# Replacements in a nanobody designed against bacterial acyl carrier protein

The target was a bacterial acyl carrier protein: MESIIRDRIEETFLNELPVESLRQLAIDLNEEGIGKDTILKEFHEFDAFLIKEWRDIEVDILEDVIDMMTGYYVGRNLELK

The starting nanobody, numbered sequentially rather than by an antibody scheme, was: DVQLVESGGGLVQAGGSLRLSCAASGFTISSHIMYWGRQAPGKGREWVSGISSKLGTTAYASSVKGRFTISRDNAKNTLYLQMNNLKPEDTALYYCAKPQEGLSGGYYSEEDMYWGQGTQVTVSS

Co-folded model of the target and the binder:
């Protein structure tokens, strides 16, 4: 599971609209039965990995979506279960 | 002009502590992800730690995790690396780094960084 989620996150960064693709991934994972707290844990771990890999643009993208999941992105917050 | 000036290095016995500083000018440190790297004699440059701009997420190389702490003081425009329980293998020239501006339409690599001059840390046994 962890490896599969990381691969799916990587695929979102290939998209022309990676913020939108990553936001949709959070929704998709939740609809597949993965709880909000588990998704956040995986996203925070990937955030640290991106920092470790010098991938600063993707860090900014991922952290925006984390803010959406935690209620800190006015106008675009997600309601996950 | 972007300028990064590291300080706080020195000679320390194993088990000791040092705090490195990186004074930044020409940009606002809080607006960018910031990194520490190091280069031991005869080796390539190794990533040590990073801190993100938005969430302040920190990450560490496995060899230093639990011993080193990255932080910043935005009022002083300064990045820090607190190094505790130092070991001889931590001996290296330590650099701070900031991504270069200007997108090339993709991901940045270490080649796309502004690097400081470095500060020498030498840990004796």
């Amino acid at each position: 599971m962890e490896s599969i989620i990381r691969d799916r996150i990587e695929e979102t960064f290939l998209n022309e609209l990676p913020v939108e693709s990553l936001r949709q991934l959070a929704i998709d994972l939740n609809e597949e039965g993965i709880g909000k707290d588990t998704i956040l844990k995986e996203f925070h771990e990937f955030d640290a990995f991106l920092i470790k890999e010098w991938r600063d643009i993707e860090v900014d993208i991922l952290e925006d979506v984390i803010d959406m999941m935690t209620g800190y992105y006015v106008g675009r917050n997600l309601e996950l279960k | 002009d972007v300028q990064l000036v590291e300080s706080g290095g020195g000679l320390v016995q194993a088990g000791g502590s040092l705090r490195l500083s990186c004074a930044a000018s020409g940009f606002t440190i809080s607006s960018h992800i910031m990194y520490w790297g190091r280069q031991a004699p005869g080796k390539g440059r190794e990533w040590v730690s990073g801190i993100s701009s938005k969430l302040g997420t920190t990450a560490y190389a496995s060899s230093v995790k639990g011993r080193f702490t990255i932080s910043r003081d935005n009022a002083k425009n300064t990045l820090y690396l607190q190094m505790n329980n130092l070991k001889p293998e931590d001996t290296a020239l330590y650099y701070c780094a900031k991504p270069q501006e200007g997108l090339s339409g993709g991901y940045y690599s270490e080649e796309d960084m502004y690097w400081g001059q470095g500060t020498q840390v030498t840990v004796s046994s």

All structures and binding outcomes here came from computation, not from experiment.

Variant 1. G50N, in CDR2, came out behind the starting design in the prediction. The binder's Gly50 had only grazed the target's Ile51, and with asparagine there the complex could not be modelled with confidence. The site may have had little room for a side chain, though no reliable contacts confirmed this. The starting design remained the incumbent, the best design so far.

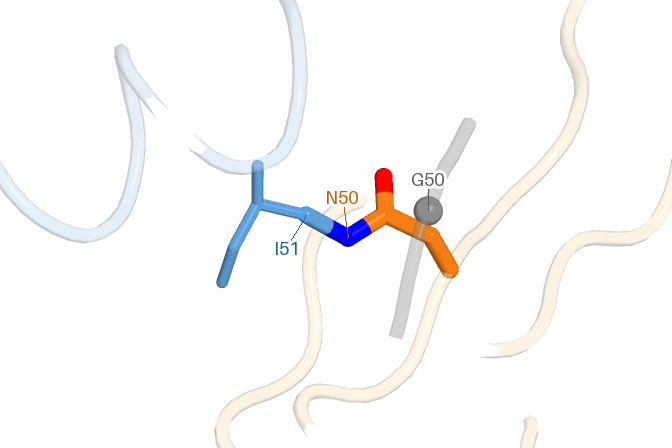
Close-up of G50N beside target Ile51, with the old side chain in gray, the new one in orange and the target in blue. The close-ups each come from a single predicted structure, whose polar contacts are dashed; the text goes by what most predictions agree on, which may be fewer bonds.

Variant 2. The CDR2 replacement A59N was predicted to be damaging. Ala59 of the binder had rested against Ala48 and Ile51 on a target helix, whereas the variant found no dependable placement. A methyl group suits such a small nonpolar patch, and the larger, polar amide probably fitted it less well.

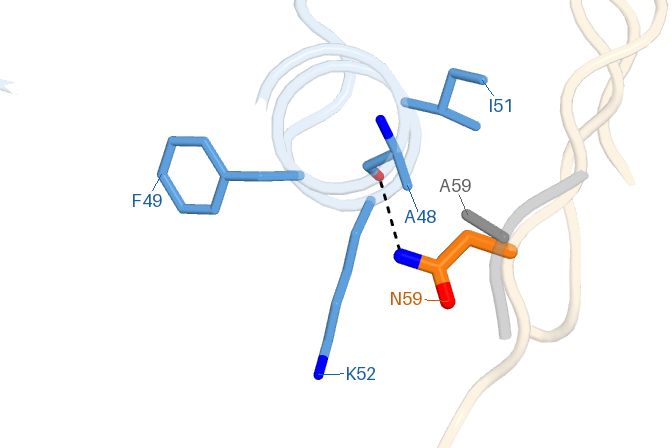
A59N is shown with target residues Ala48, Phe49, Ile51 and Lys52.

Variant 3. With S52D, also in CDR2, predicted binding was weaker. The binder's Ser52 had formed a hydrogen bond to the target's Glu63. The variant's placement was uncertain, but chemistry suggested a cause: aspartate exchanged a hydrogen-bond donor for a negative charge beside an acidic side chain.

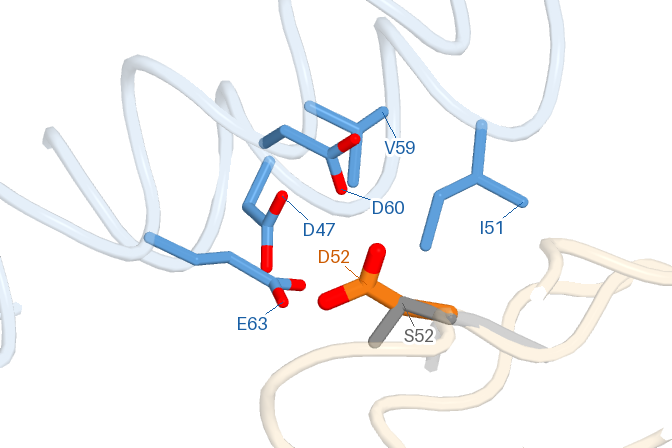
The S52D variant is laid onto the earlier design's pose, near target Asp47, Ile51, Val59, Asp60 and Glu63.

Variant 4. P99R, in CDR3, came out far ahead in the prediction. Proline had simply lain against the target's Asp56. Arginine kept that contact and added a salt bridge to Asp56 and a hydrogen bond to the backbone of target Trp54. Elsewhere, binder Tyr35 gained a hydrogen bond to the same aspartate, while binder Ile33 lost touch with target Ile51. The new polar network probably accounted for the gain, and this variant became the incumbent.

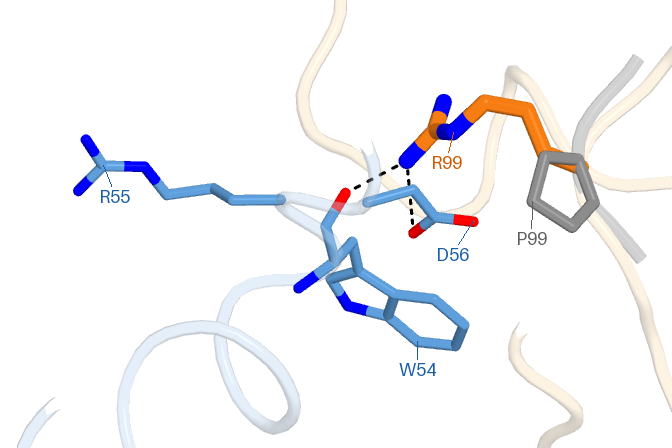
P99R is shown with Trp54, Arg55 and Asp56 of the target.

Variant 5. The modelled interface deteriorated with L55M, in CDR2. The binder's Leu55 had packed against target Glu63 and Ile66, with a backbone hydrogen bond to Glu63. Methionine preserved all of this and also reached target His44, so the contacts did not explain the setback. Holding a more flexible side chain in place may have carried a cost. Leucine stayed.

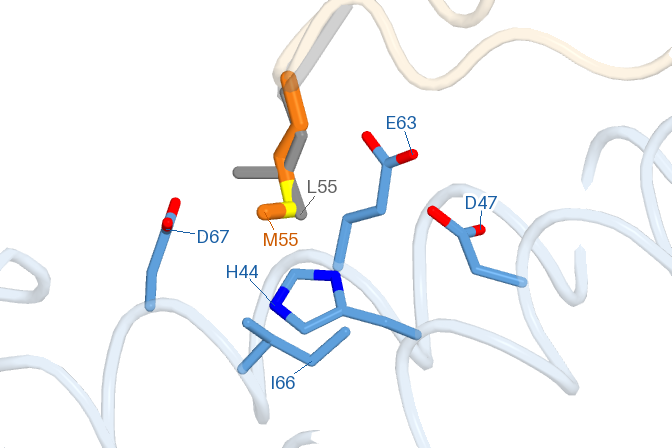
L55M appears among target residues His44, Asp47, Glu63, Ile66 and Asp67.

Variant 6. Y108Q, in CDR3, was predicted to be advantageous. In the incumbent, Tyr108 had touched the target's Arg55 and Glu58 and formed a hydrogen bond to Glu58. Glutamine still met Arg55 and bonded to Glu58, but it also lay against target Ile57 and formed hydrogen bonds to the target backbone at Asp56 and Ile57. Its slender amide seemed able to reach main-chain groups that the rigid ring could not. The replacement was carried forward with P99R.

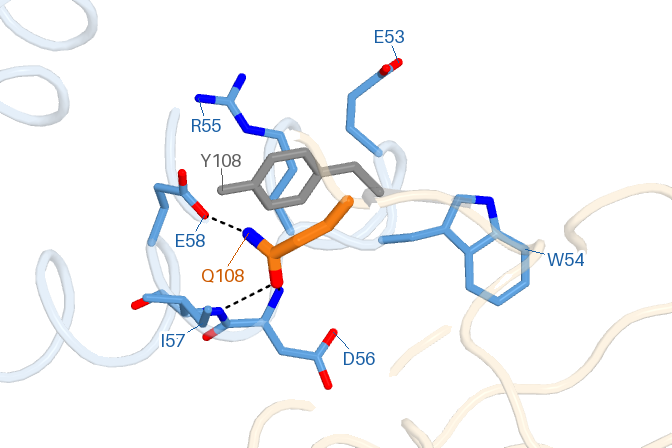
Y108Q is shown beside the target segment from Glu53 to Glu58.

Variant 7. Predicted binding was much weaker with T57R, in CDR2. The binder's Thr57 had formed hydrogen bonds to target Asp47 and Glu63 while touching Ile51. Arginine made a salt bridge to Asp47, a hydrogen bond to target His44 and a contact with target Ala48, but the bond to Glu63 disappeared and binder Ala59 came away from Ala48. The long side chain may have disturbed a close fit that mattered more than the added charge pairing.

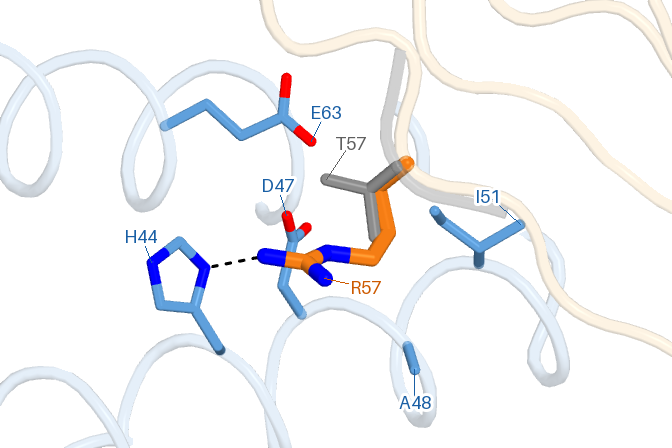
T57R is drawn with target His44, Asp47, Ala48, Ile51 and Glu63.

Variant 8. L55N, in CDR2, fell far behind the incumbent in the prediction. Leucine had leaned on the target's Glu63 and Ile66, and the variant gave no trustworthy arrangement to compare with it. Asparagine is of broadly similar size but polar, so the loss of a nonpolar partner for Ile66 was a plausible contributor.

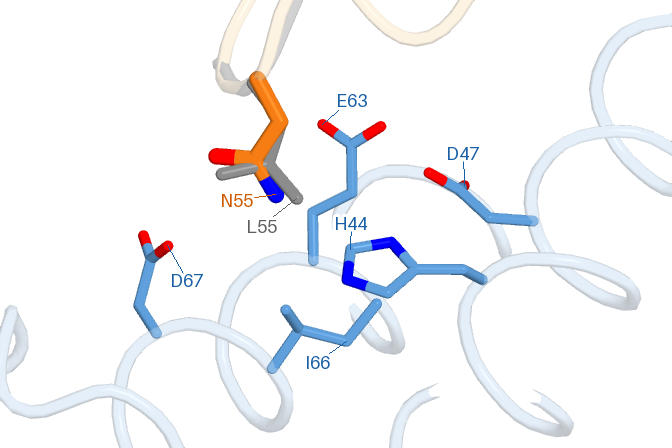
L55N is shown with His44, Asp47, Glu63, Ile66 and Asp67 of the target.

Variant 9. The CDR3 replacement Q108L was predicted to be severely damaging. Leucine touched only the target's Trp54, giving up glutamine's hydrogen bonds to target Glu58 and the backbone of Asp56 and Ile57. Binder Tyr35 also lost its hold on Asp56, and binder Arg99 its bond to the Trp54 backbone. A new contact between binder Ser52 and target Ile51 did not compensate. The glutamine amide therefore appeared to steady neighbouring interactions as well as making its own.

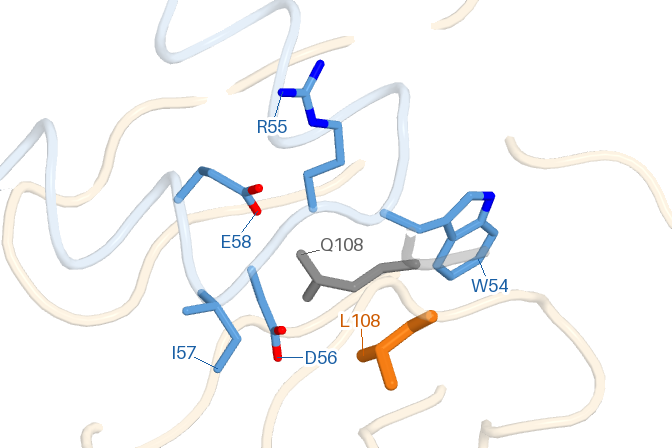
Q108L appears alongside the target stretch from Trp54 to Glu58.

Variant 10. With R99Y, in CDR3, the modelled interface deteriorated sharply. Tyrosine still bonded to the backbone of target Trp54, and it lay against both Trp54 and Asp56, but a neutral ring could not form the salt bridge. Binder Gln108 also lost its hydrogen bonds to target Ile57 and Glu58, and binder Glu110 parted from Trp54. Both the missing charge and a shift of the loop around the ring may have contributed.

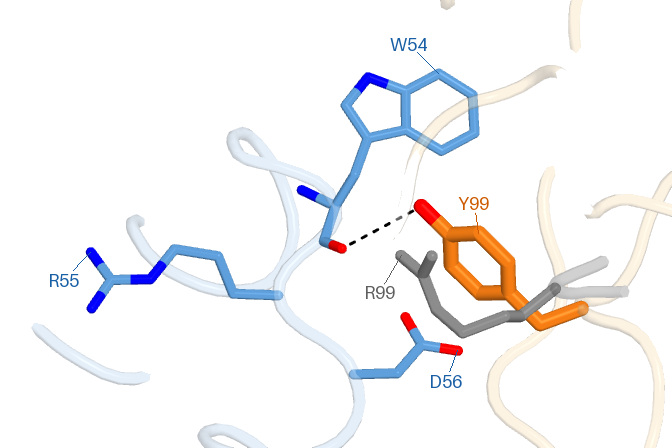
R99Y is drawn with target residues Trp54, Arg55 and Asp56.

Variant 11. I33T, in CDR1, made predicted binding stronger. Isoleucine had touched the target's Asp56 and Val59, whereas threonine touched only Asp56, and binder Arg99 gained a contact with target Ile57. No new hydrogen bond appeared, so the contacts offered only a partial explanation. A smaller, more polar residue may have sat more comfortably beside the charged aspartate. I33T joined P99R and Y108Q in the incumbent.

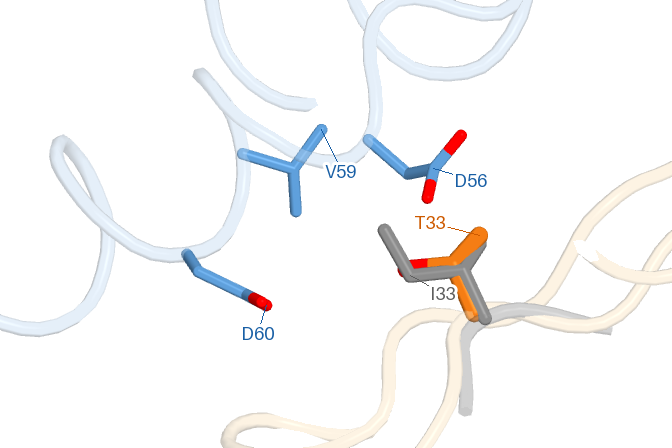
I33T is shown with target Asp56, Val59 and Asp60.

Variant 12. L55G, in CDR2, came out behind in the prediction. Glycine kept no lasting contact with the target, so the packing against its Glu63 and Ile66 vanished along with the backbone hydrogen bond to Glu63. Binder Lys54 gained a salt bridge to target Asp67, which may have softened the loss. Taken with the methionine and asparagine variants, this suggested that both leucine's shape and its nonpolar surface mattered.

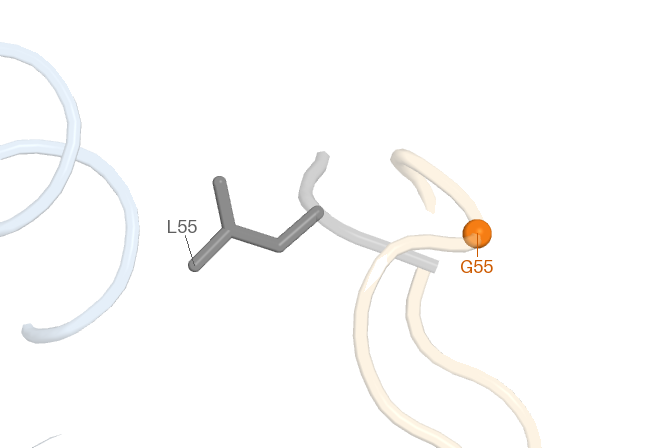
L55G is shown with the old binder laid onto the new pose, where no target residue is near enough to be drawn.

Variant 13. The CDR3 replacement E110D was predicted to be tolerated, with essentially no change. Aspartate rested against the target's Trp54 as glutamate had. It retained the charge on a shorter side chain, suggesting that this contact did not depend on exact reach. The incumbent kept Glu110.

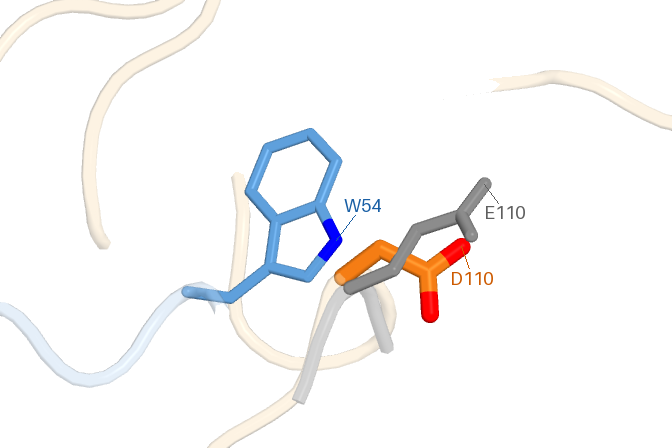
E110D appears next to the target's Trp54.

Variant 14. Predicted binding became far weaker with M113W, in CDR3. Both side chains contacted the target's Trp54, and the differences lay elsewhere. Binder Tyr35 lost its hydrogen bond to target Asp56, while binder Gln108 lost its contact with target Arg55 and its bond to the Ile57 backbone. Flexible methionine can mould itself around a ring, whereas a bulky, rigid indole probably pushed neighbouring residues out of position.

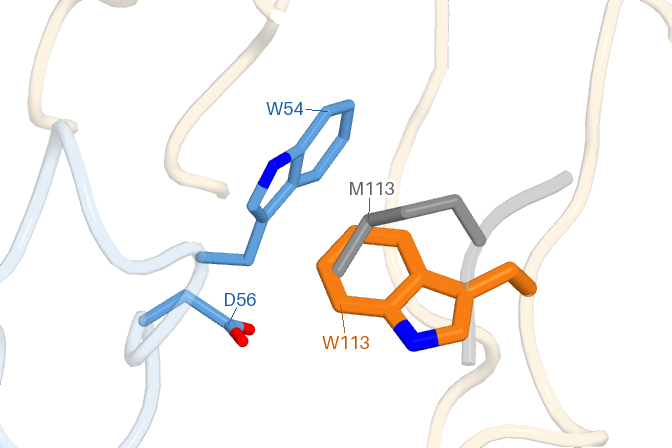
M113W is drawn with Trp54 and Asp56 of the target.

Variant 15. S53R, in CDR2, came out about level with the incumbent in the prediction. Serine had scarcely reached the target's Asp60, while arginine lay against it and formed a salt bridge. Meanwhile, binder Thr57 lost a contact with target Ala48. The attraction may have been offset by that loss, or by the cost of drawing charged groups away from water. The replacement was not retained.

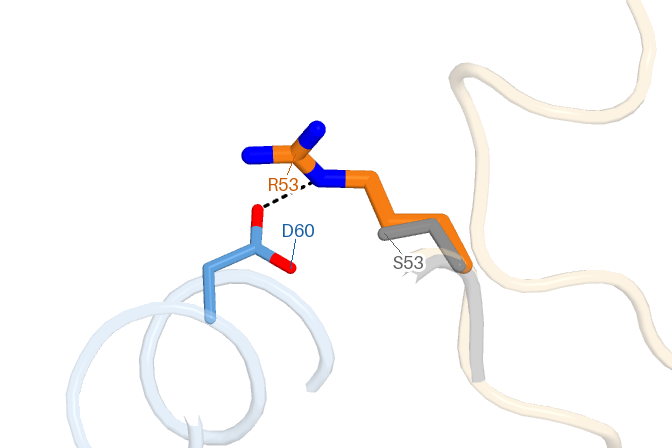
S53R is shown beside target Asp60.

Variant 16. Y35I, in CDR1, was predicted to be highly damaging. The binder's Tyr35 had spanned target Ile51, Trp54 and Asp56, with a hydrogen bond to the aspartate, but isoleucine reached only Trp54. Binder Gln108 also lost its hold on target Ile57 and its hydrogen bond to Glu58, although binder Ser52 gained a contact with Ile51. Tyrosine probably suited this site because it offered both a ring for the nonpolar patch and a hydroxyl for the adjoining acid.

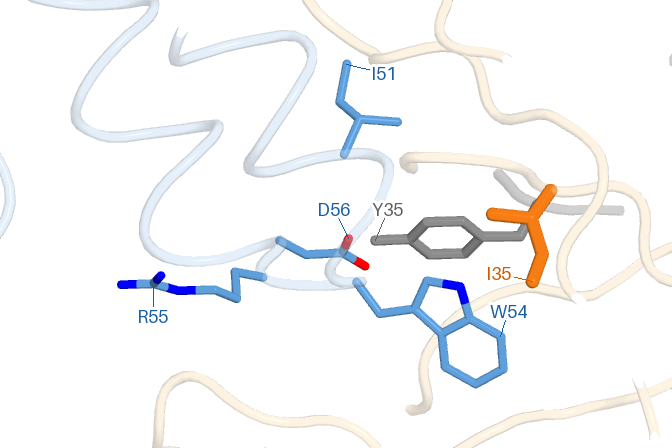
Y35I appears with target residues Ile51, Trp54, Arg55 and Asp56.

Variant 17. The modelled interface deteriorated greatly with R99K, in CDR3. Lysine still touched the target's Asp56, but it lacked arginine's salt bridge, its hydrogen bond to the target's Trp54 backbone and its contact with Ile57. Binder Gln108 lost its bond to the Ile57 backbone too. Positive charge alone was apparently insufficient, perhaps because arginine's flat guanidinium group can bridge partners that lysine's compact amine cannot.

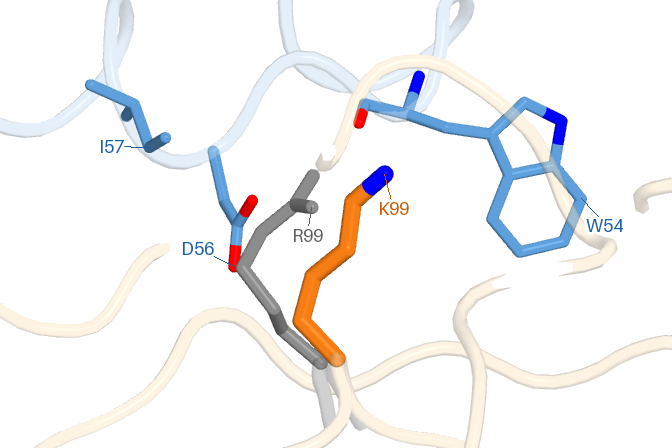
R99K is shown with target Trp54, Asp56 and Ile57.

Variant 18. With R99I, at the same CDR3 position, predicted binding was weaker. Isoleucine retained only packing against target Asp56. The binder's Thr33 and Tyr35 stopped packing against that aspartate, and its Gln108 left target Arg55. The loss of arginine's polar bonds was a likely cause, but the contacts did not explain why isoleucine cost less than lysine or tyrosine.

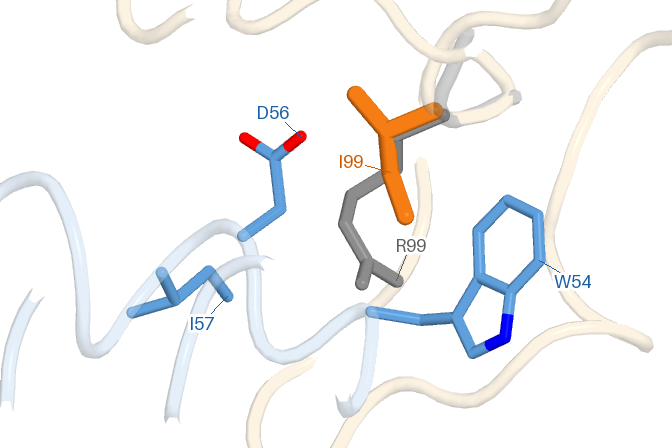
R99I is drawn beside Trp54, Asp56 and Ile57 of the target.

Variant 19. K54N, in CDR2, left predicted binding about unchanged. Both residues lay against the target's Glu63, and lysine's salt bridge to target Asp64 gave way to a hydrogen bond from asparagine to target Asp67. This acidic stretch seemed to accept either polar interaction. The incumbent kept Lys54.

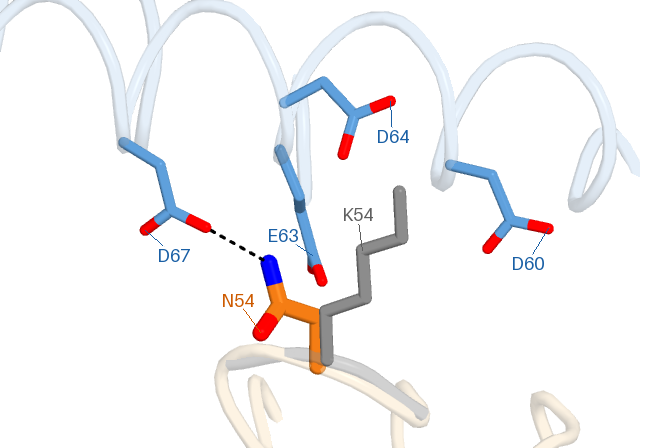
K54N is shown with target Asp60, Glu63, Asp64 and Asp67.

The best design overall carried I33T, P99R and Y108Q. It came out far ahead of the starting nanobody in the prediction, and its interface was modelled with confidence.

Its sequence was: DVQLVESGGGLVQAGGSLRLSCAASGFTISSHTMYWGRQAPGKGREWVSGISSKLGTTAYASSVKGRFTISRDNAKNTLYLQMNNLKPEDTALYYCAKRQEGLSGGYQSEEDMYWGQGTQVTVSS

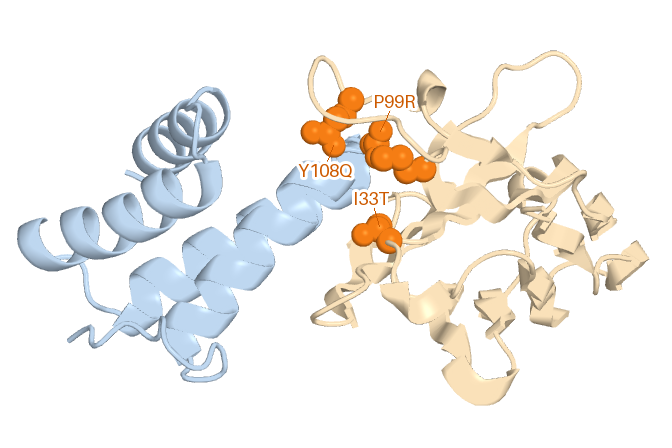
The whole final complex is shown with the target in pale blue, the binder in pale orange and the side chains that differ from the start as orange spheres.

Above all, the predictions favored a binder with well-placed polar groups facing the target segment from Trp54 to Glu58. That meant arginine at binder position 99 to join Asp56 to the Trp54 backbone, glutamine at 108 to bond with the target's main chain and Glu58, and tyrosine at 35 to link Asp56 with the nonpolar patch of Ile51 and Trp54. Threonine was preferred to isoleucine at 33. Around the target's Trp54, methionine served better than tryptophan at binder position 113; the framework residues Trp47 and Trp115 also packed there but were never varied.

In CDR2, the predictions favored small residues at 50 and 59, hydroxyl side chains at 52 and 57 for the target's Glu63 and Asp47, and leucine at 55 against its Ile66. Binder positions 53, 54 and 110 each tolerated the one alternative tried. The changes to avoid, on this computed evidence, were added bulk at closely fitted sites, an acid facing the target's Glu63, and anything that loosened the network around its Asp56. Although the target surface was acidic, an extra salt bridge did not reliably strengthen predicted binding, and it accompanied a gain only where the surrounding hydrogen bonds were reinforced as well.